# Meeting an Acidic Helix: How a Nanobody Engages a DUF1844 Protein

The site treated here poses a mixed chemical problem. Along one helix of the target, acidic side chains give way to a greasy, partly flat patch with an aromatic ring at its far end. A second helix adds another acid and another greasy residue, and a nearby loop offers a small hydrophobic side chain. A binder must satisfy charge and bury hydrophobic surface within a small area.

The target is a DUF1844 domain-containing protein from Desulfurella.

Target sequence: MTFEEFILSVAGGAYVQLGIVEDPFDNTKKIDLDMAKASIELLEMLKEKTKNNLTKDEQDLIDSIIYDLNEKYNEKQNKQVRQ

The binder is a nanobody, whose loops CDR1, CDR2 and CDR3 can reach the target.

Starting nanobody: QVQLVESGGGPVEAGGSLRLSCAASGRTSDIDNMAWFRQAPGKEREFLSVLFIIINHISIADSVKGRFTMSRDPAKITVYLQMNGLKPEDTAVYYCAASEGAGFVRYSRESYYSDWGQGTQVTVSS

Residues are numbered sequentially along each chain. On the target, Glu4, Glu5, Leu8, Ser9, Ala11, Gly12 and Tyr15 lie on the first helix, Asp57 and Leu61 on the second, and Val21 in the loop. All structures, and all gains, losses and ties reported below, are computed estimates, not measurements.

## The CDR3 Tip and the First Helix

The first mutant carries F104W and S108R, both in CDR3, and is superior to the starting design by the score. It becomes the baseline. The start has no confident modelled pose, so its contacts cannot be compared. In the mutant, the binder's Trp104 lies against target Leu8, Gly12 and Tyr15, while Arg108 forms salt bridges with target Glu4 and Glu5. A broad aromatic on the greasy patch and a positive charge beside the acids plausibly suit this site, but the edits arrive together and their shares cannot be separated.

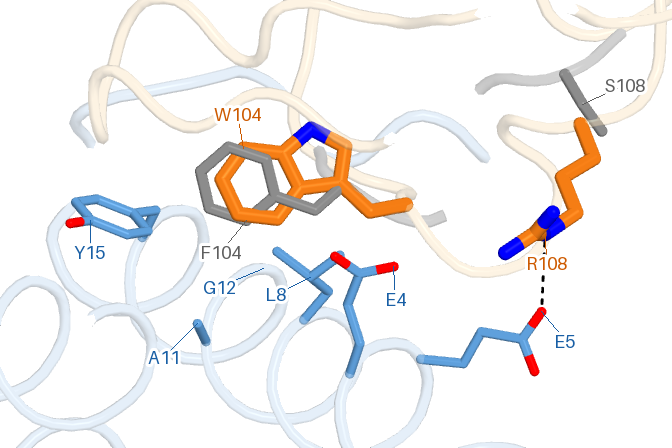
F104W and S108R in CDR3, with the old side chains in gray, the new ones in orange and target residues including Glu4, Glu5, Leu8 and Tyr15 in blue. Each close-up shows one of several predicted models, with close polar atoms joined by dashes; the text goes by what most predictions agree on, which may be fewer bonds.

The next mutant tests A102P, also in CDR3, and is inferior by the score, so the baseline stands. Ala102 of the binder nestles against target Gly12 and Val21. With proline, the model no longer settles on a reliable pose. Proline's ring restricts the backbone, which may disturb the loop, but without a pose the contacts cannot confirm it.

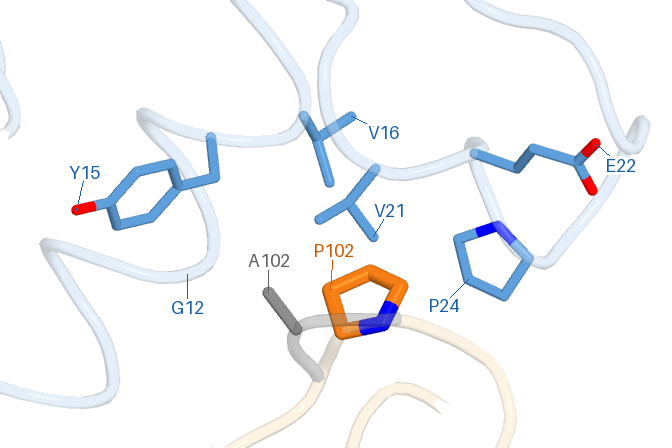
A102P in CDR3, shown with target residues including Gly12, Val21 and Pro24.

At the neighboring CDR3 position, the edit G103D is expected to help, and its mutant becomes the baseline. Gly103 only grazes target Pro24, and Asp103 makes no lasting contact with the target at all. The contacts therefore do not explain the improvement.

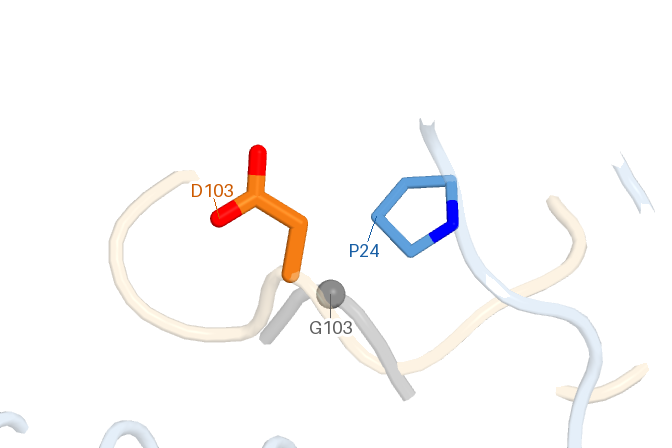
G103D in CDR3, shown with target Pro24.

W104Y returns to the aromatic position in CDR3, and this mutant is inferior to the baseline, which is kept. Trp104 covers target Leu8, Ala11, Gly12 and Tyr15; Tyr104 still reaches all of these except Gly12. Elsewhere, the binder's Ile54 and Ile55 lose their packing on target Tyr15. Arg106 picks up contact with target Pro24, and the binder's Glu100 no longer sits near the like-charged Glu22 of the target, yet neither change rescues the score. The likely reason is size: tyrosine is aromatic but offers less surface than tryptophan.

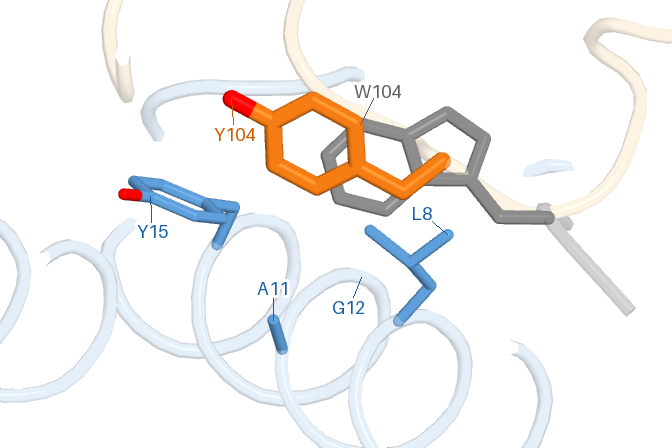
W104Y in CDR3, shown with target Leu8, Ala11, Gly12 and Tyr15.

## CDR2, CDR1 and the Edges of the Site

A double mutant pairs S59G in CDR2 with R108W in CDR3; it is expected to hurt binding, and the baseline is unchanged. Ser59 hydrogen-bonds to target Glu4, a contact Gly59 does not replace. Arg108 forms a salt bridge with target Glu5, whereas Trp108 merely packs against that residue. The binder's Tyr107 also loses its hydrogen bond to Glu4. Neutral side chains probably answer the acids poorly, though this mutant cannot say which edit costs more.

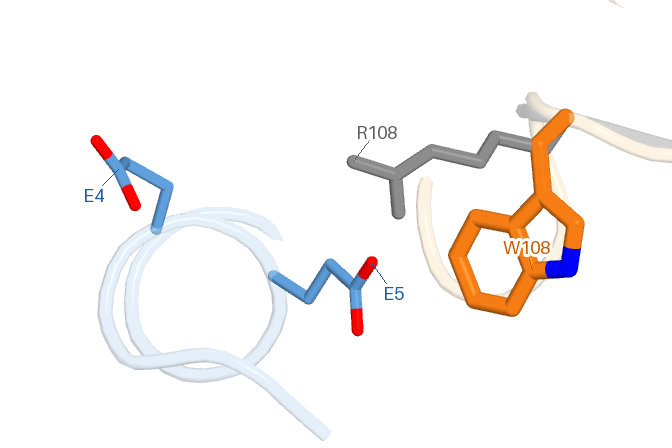
R108W in CDR3, shown with target Glu4 and Glu5.

In CDR1, D32L leaves the score essentially level with the baseline, and the edit is not carried forward. Asp32 makes only slight contact with target Val21, while Leu32 packs firmly against it. The binder's Glu100 also moves out of the range of target Glu22, easing a like-charge approach. Both changes look favorable on paper, so the contacts do not explain why the prediction fails to improve.

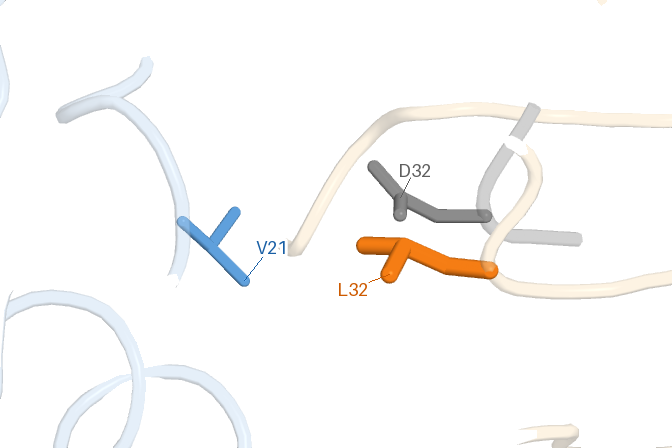
D32L in CDR1, shown with target Val21.

Two CDR2 edits, F52L and H57R, come next, and together they are superior by the score, giving a new baseline. Leu52 keeps the contact that Phe52 makes with target Leu8. His57 hydrogen-bonds to target Glu4 and packs on target Leu61; Arg57 retains the Leu61 packing and forms salt bridges with target Glu4 and Asp57. In CDR3, Val105 now packs on target Ser9, Arg108 adds a salt bridge with Glu4, and Tyr107 shifts its packing from Glu5 to Glu4. A full positive charge between acids is a reasonable explanation, but the pair leaves the separate effect of F52L unknown.

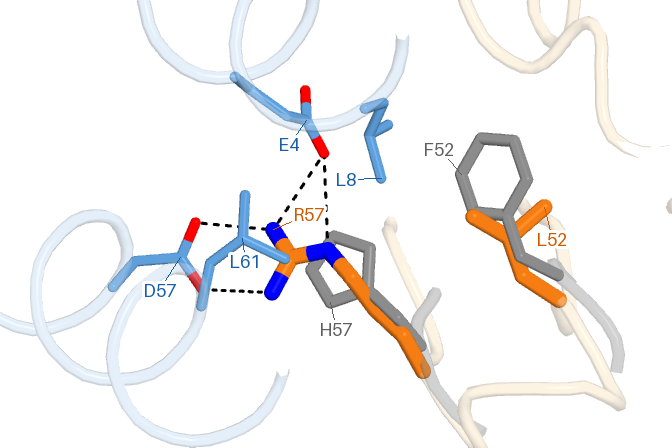
F52L and H57R in CDR2, shown with target Glu4, Leu8, Asp57 and Leu61.

## The Ground Around Glu4 and Glu5

V105G, in CDR3, removes a side chain altogether, and the mutant is superior to the baseline, which it replaces. Val105 packs on target Glu5 and Ser9; Gly105 only brushes them. A greasy side chain probably gains little beside an acid and a polar serine, so its loss may cost little, though the contacts do not show where the improvement comes from.

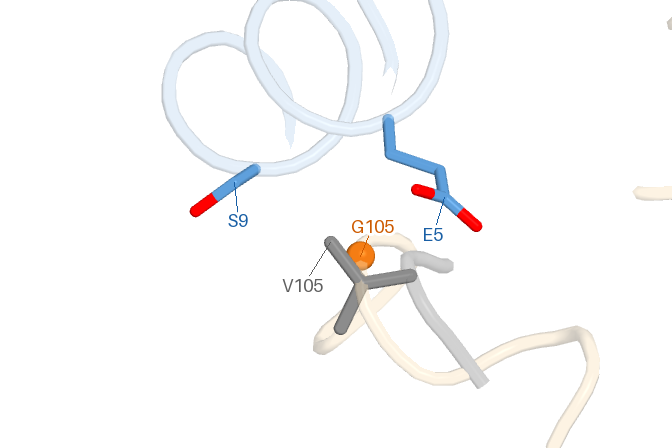
V105G in CDR3, shown with target Glu5 and Ser9.

The CDR2 edit S59D is far inferior by the score, and the baseline holds. Ser59's hydrogen bond to target Glu4 disappears, and Asp59 finds no steady partner on the target. Nearby, the binder's Arg57 loses its packing on Glu4 and its salt bridge with target Asp57, and Tyr107 loses its hydrogen bond to Glu4. Ile54 gains packing on target Val21, which does not compensate. The simplest inference is charge: a new acid is poorly placed beside Glu4.

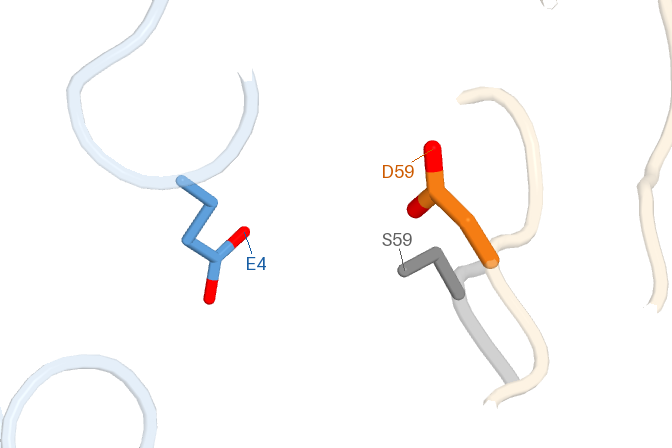
S59D in CDR2, shown with target Glu4.

R57L, also in CDR2, is expected to hurt badly, and the baseline remains. Here the arginine is tested alone. Arg57 forms salt bridges with target Glu4 and Asp57 and packs on Glu4 and Leu61, while Leu57 barely meets Glu4 and Leu61. Tyr107 of the binder also loses its packing on Glu4. Leucine cannot pair with acids, and here it does not even keep the greasy contact, so the charge of Arg57 is probably central.

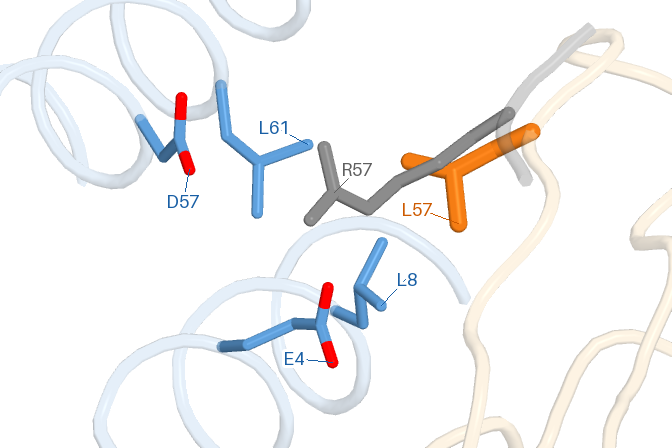
R57L in CDR2, shown with target Glu4, Leu8, Asp57 and Leu61.

D32L is tried again in CDR1, now on the changed baseline, and this time the mutant is inferior; the edit is set aside. Asp32 has no lasting target contact here, and Leu32 once more packs on target Val21. Around it, however, the binder's Ile55 leaves target Tyr15, Arg57 loses packing on Glu4, and Ala102 loses Gly12. The binder's Asp30 also comes near the like-charged Glu22 of the target. The new greasy contact seems too small to repay these losses.

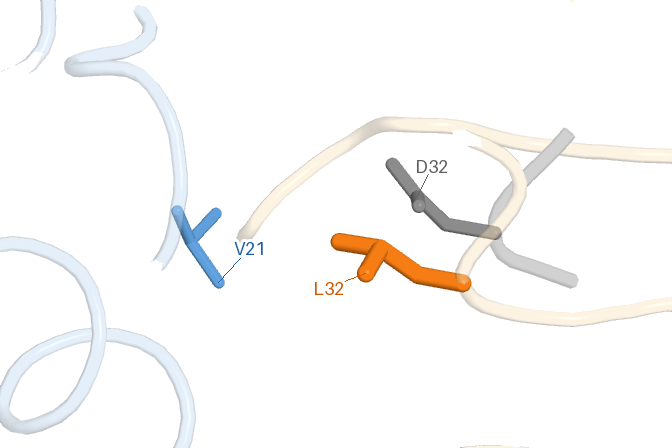
D32L in CDR1 on the later baseline, shown with target Val21.

Y107W enlarges an aromatic in CDR3 and is far inferior by the score, leaving the baseline in place. Tyr107 hydrogen-bonds to target Glu4 and packs on Glu4 and Leu8. Trp107 keeps the packing and extends it to Glu5, but the hydrogen bond is gone. Elsewhere, the binder's Trp104 loses target Ala11, while Ile54 gains Val21. More aromatic surface apparently does not make up for the lost polar contact.

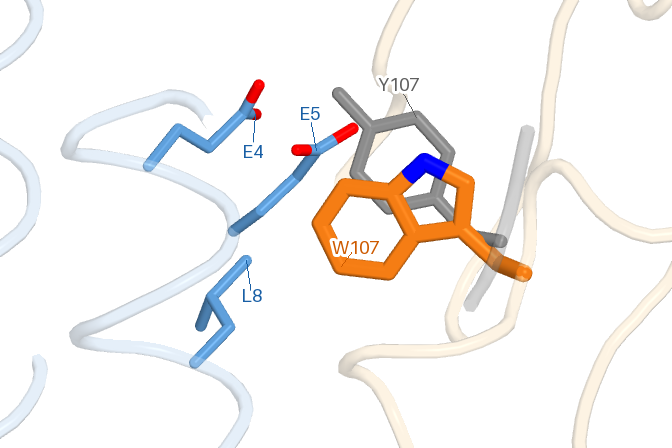
Y107W in CDR3, shown with target Glu4, Glu5 and Leu8.

## CDR3 and CDR2 Working Side by Side

G105F puts a large side chain at the CDR3 position now held by glycine. The mutant is inferior, and the baseline is retained. Gly105 lightly touches target Glu5 and Ser9, while Phe105 packs on Ser9. As with valine here, a hydrophobic group next to polar and acidic neighbors probably finds little reward, even when it makes contact.

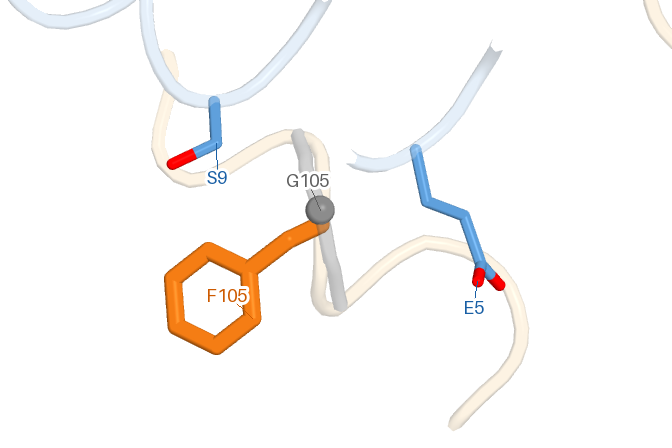
G105F in CDR3, shown with target Glu5 and Ser9.

Another CDR3 pair, G101P with R108Y, is expected to hurt strongly and is not adopted. Pro101 packs on target Val21 and Glu22, where Gly101 barely reaches Val21. Tyr108 packs on target Glu5 but gives up Arg108's salt bridges with Glu4 and Glu5. The binder's Asp103 gains a hydrogen bond to target Ser9, yet Ala102 loses Gly12 and Val21, and Arg57 loses packing on Glu4. Losing positive charge beside the acids is a likely contributor, but the two edits cannot be told apart.

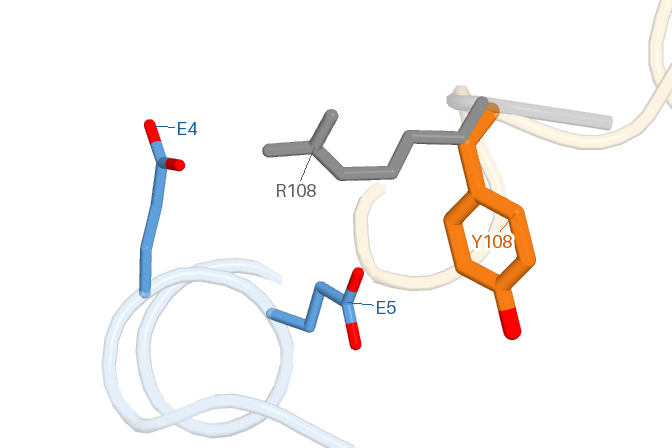
R108Y in CDR3, shown with target Glu4 and Glu5.

In CDR2, I54L combined with R57P is far inferior by the score, so the baseline stays. Ile54 packs on target Tyr15, and Arg57 holds its salt bridges with target Glu4 and Asp57. The mutant has no trustworthy pose, so its own contacts cannot be read. Since R57L alone is also far inferior, loss of the arginine's charge may account for much of the drop; the effect of I54L remains unknown.

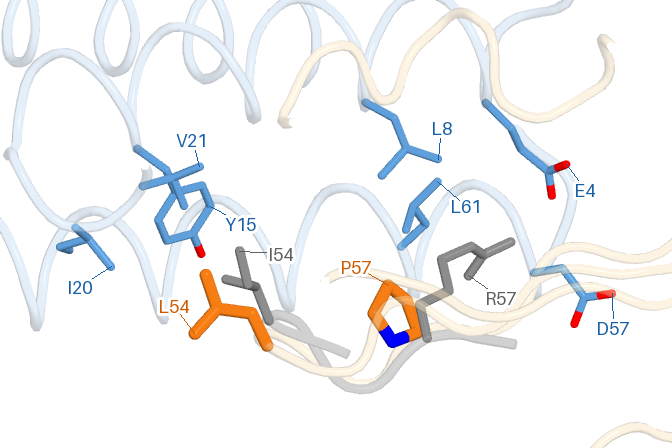
I54L and R57P in CDR2, shown with target residues including Glu4, Tyr15, Asp57 and Leu61.

S59H gives CDR2 a larger polar side chain, and the mutant is far inferior to the baseline, which stands. Like Ser59, His59 hydrogen-bonds to target Glu4, and it adds packing there. But the binder's Arg57 loses its packing on Glu4 and its salt bridge with target Asp57. Lys65 of the binder takes up a salt bridge with Asp57, and Ile54 gains Val21, without restoring the score. The bulk of histidine may crowd Arg57 out of its place.

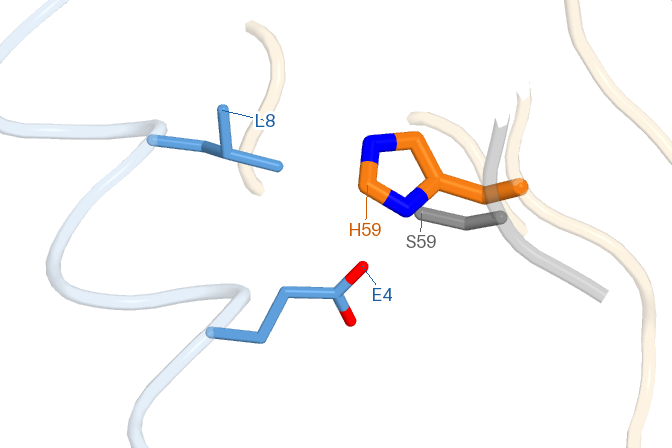
S59H in CDR2, shown with target Glu4 and Leu8.

The CDR3 pair E100N and Y107H is inferior by the score, and neither edit is kept. Position 100 has no steady target contact before or after. Tyr107's hydrogen bond to target Glu4 is lost, and His107 only skims Glu4, Glu5 and Leu8. Ala102 trades target Gly12 and Val21 for Pro24, and Asp30 approaches the like-charged Glu22, while Asp103 gains a hydrogen bond to Ser9. The weaker contact at position 107 is a plausible cause, but E100N is not isolated.

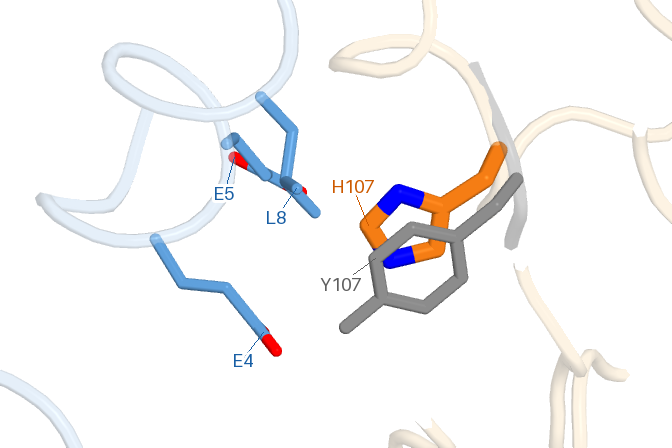
Y107H in CDR3, shown with target Glu4, Glu5 and Leu8.

W104F trims the CDR3 aromatic, and the mutant is expected to hurt binding, so the baseline is kept. Phe104 still packs on target Leu8, Gly12 and Tyr15 but loses Ala11. The binder's Ala102 lets go of Gly12 and Val21, and a new hydrogen bond from Asp103 to Ser9 does not offset this. As with tyrosine, the smaller ring probably covers the patch less completely.

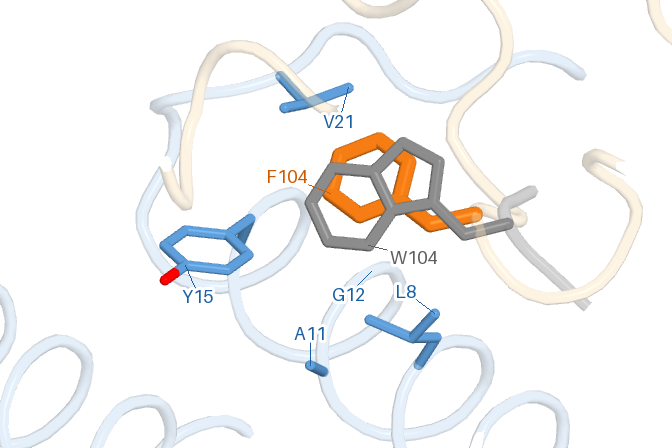
W104F in CDR3, shown with target residues including Leu8, Ala11, Gly12 and Tyr15.

## What This Target Wants from a Binder

The best design overall is the V105G mutant, which also carries F52L, H57R, G103D, F104W and S108R. It is far superior to the start by the score, and its modelled interface is confident.

Best design: QVQLVESGGGPVEAGGSLRLSCAASGRTSDIDNMAWFRQAPGKEREFLSVLLIIINRISIADSVKGRFTMSRDPAKITVYLQMNGLKPEDTAVYYCAASEGADWGRYRRESYYSDWGQGTQVTVSS

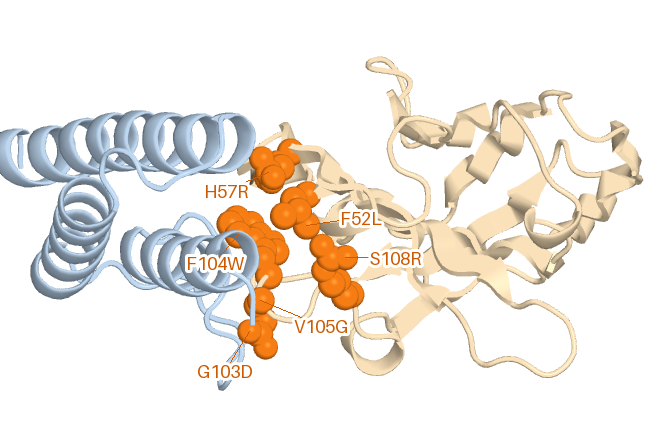
The whole complex, with the target in pale blue, the binder in pale orange and the side chains that differ from the start as orange spheres.

The predictions favor a binder that answers the acids and the greasy patch at once. Position 57 calls for arginine, set between target Glu4 and Asp57; leucine there is predicted to be very costly. Arginine at 108 also appears to suit Glu4 and Glu5, but it is only ever replaced alongside another edit, so that lesson is less certain.

Position 104 favors tryptophan, the broadest aromatic, over tyrosine or phenylalanine. Ile54 and Ile55 support it against Tyr15, and Leu52 meets Leu8, though none of these is tested alone. At 102, small alanine fits between Gly12 and Val21, and proline is disfavored.

Near Glu4, position 59 favors small, neutral serine over acidic aspartate or bulkier histidine. Position 107 favors tyrosine, which combines a hydrogen bond with packing; tryptophan is disfavored, and histidine looks poor with the doubt of a paired edit. Position 105 favors glycine over valine or phenylalanine. Asp103 is favored over glycine for reasons the contacts leave open.

What to avoid is added negative charge beside Glu4, bulk that accompanies the loss of Arg57's contacts, and greasy contacts pursued for their own sake: leucine at 32 reaches Val21 each time it is tried, yet never improves the prediction.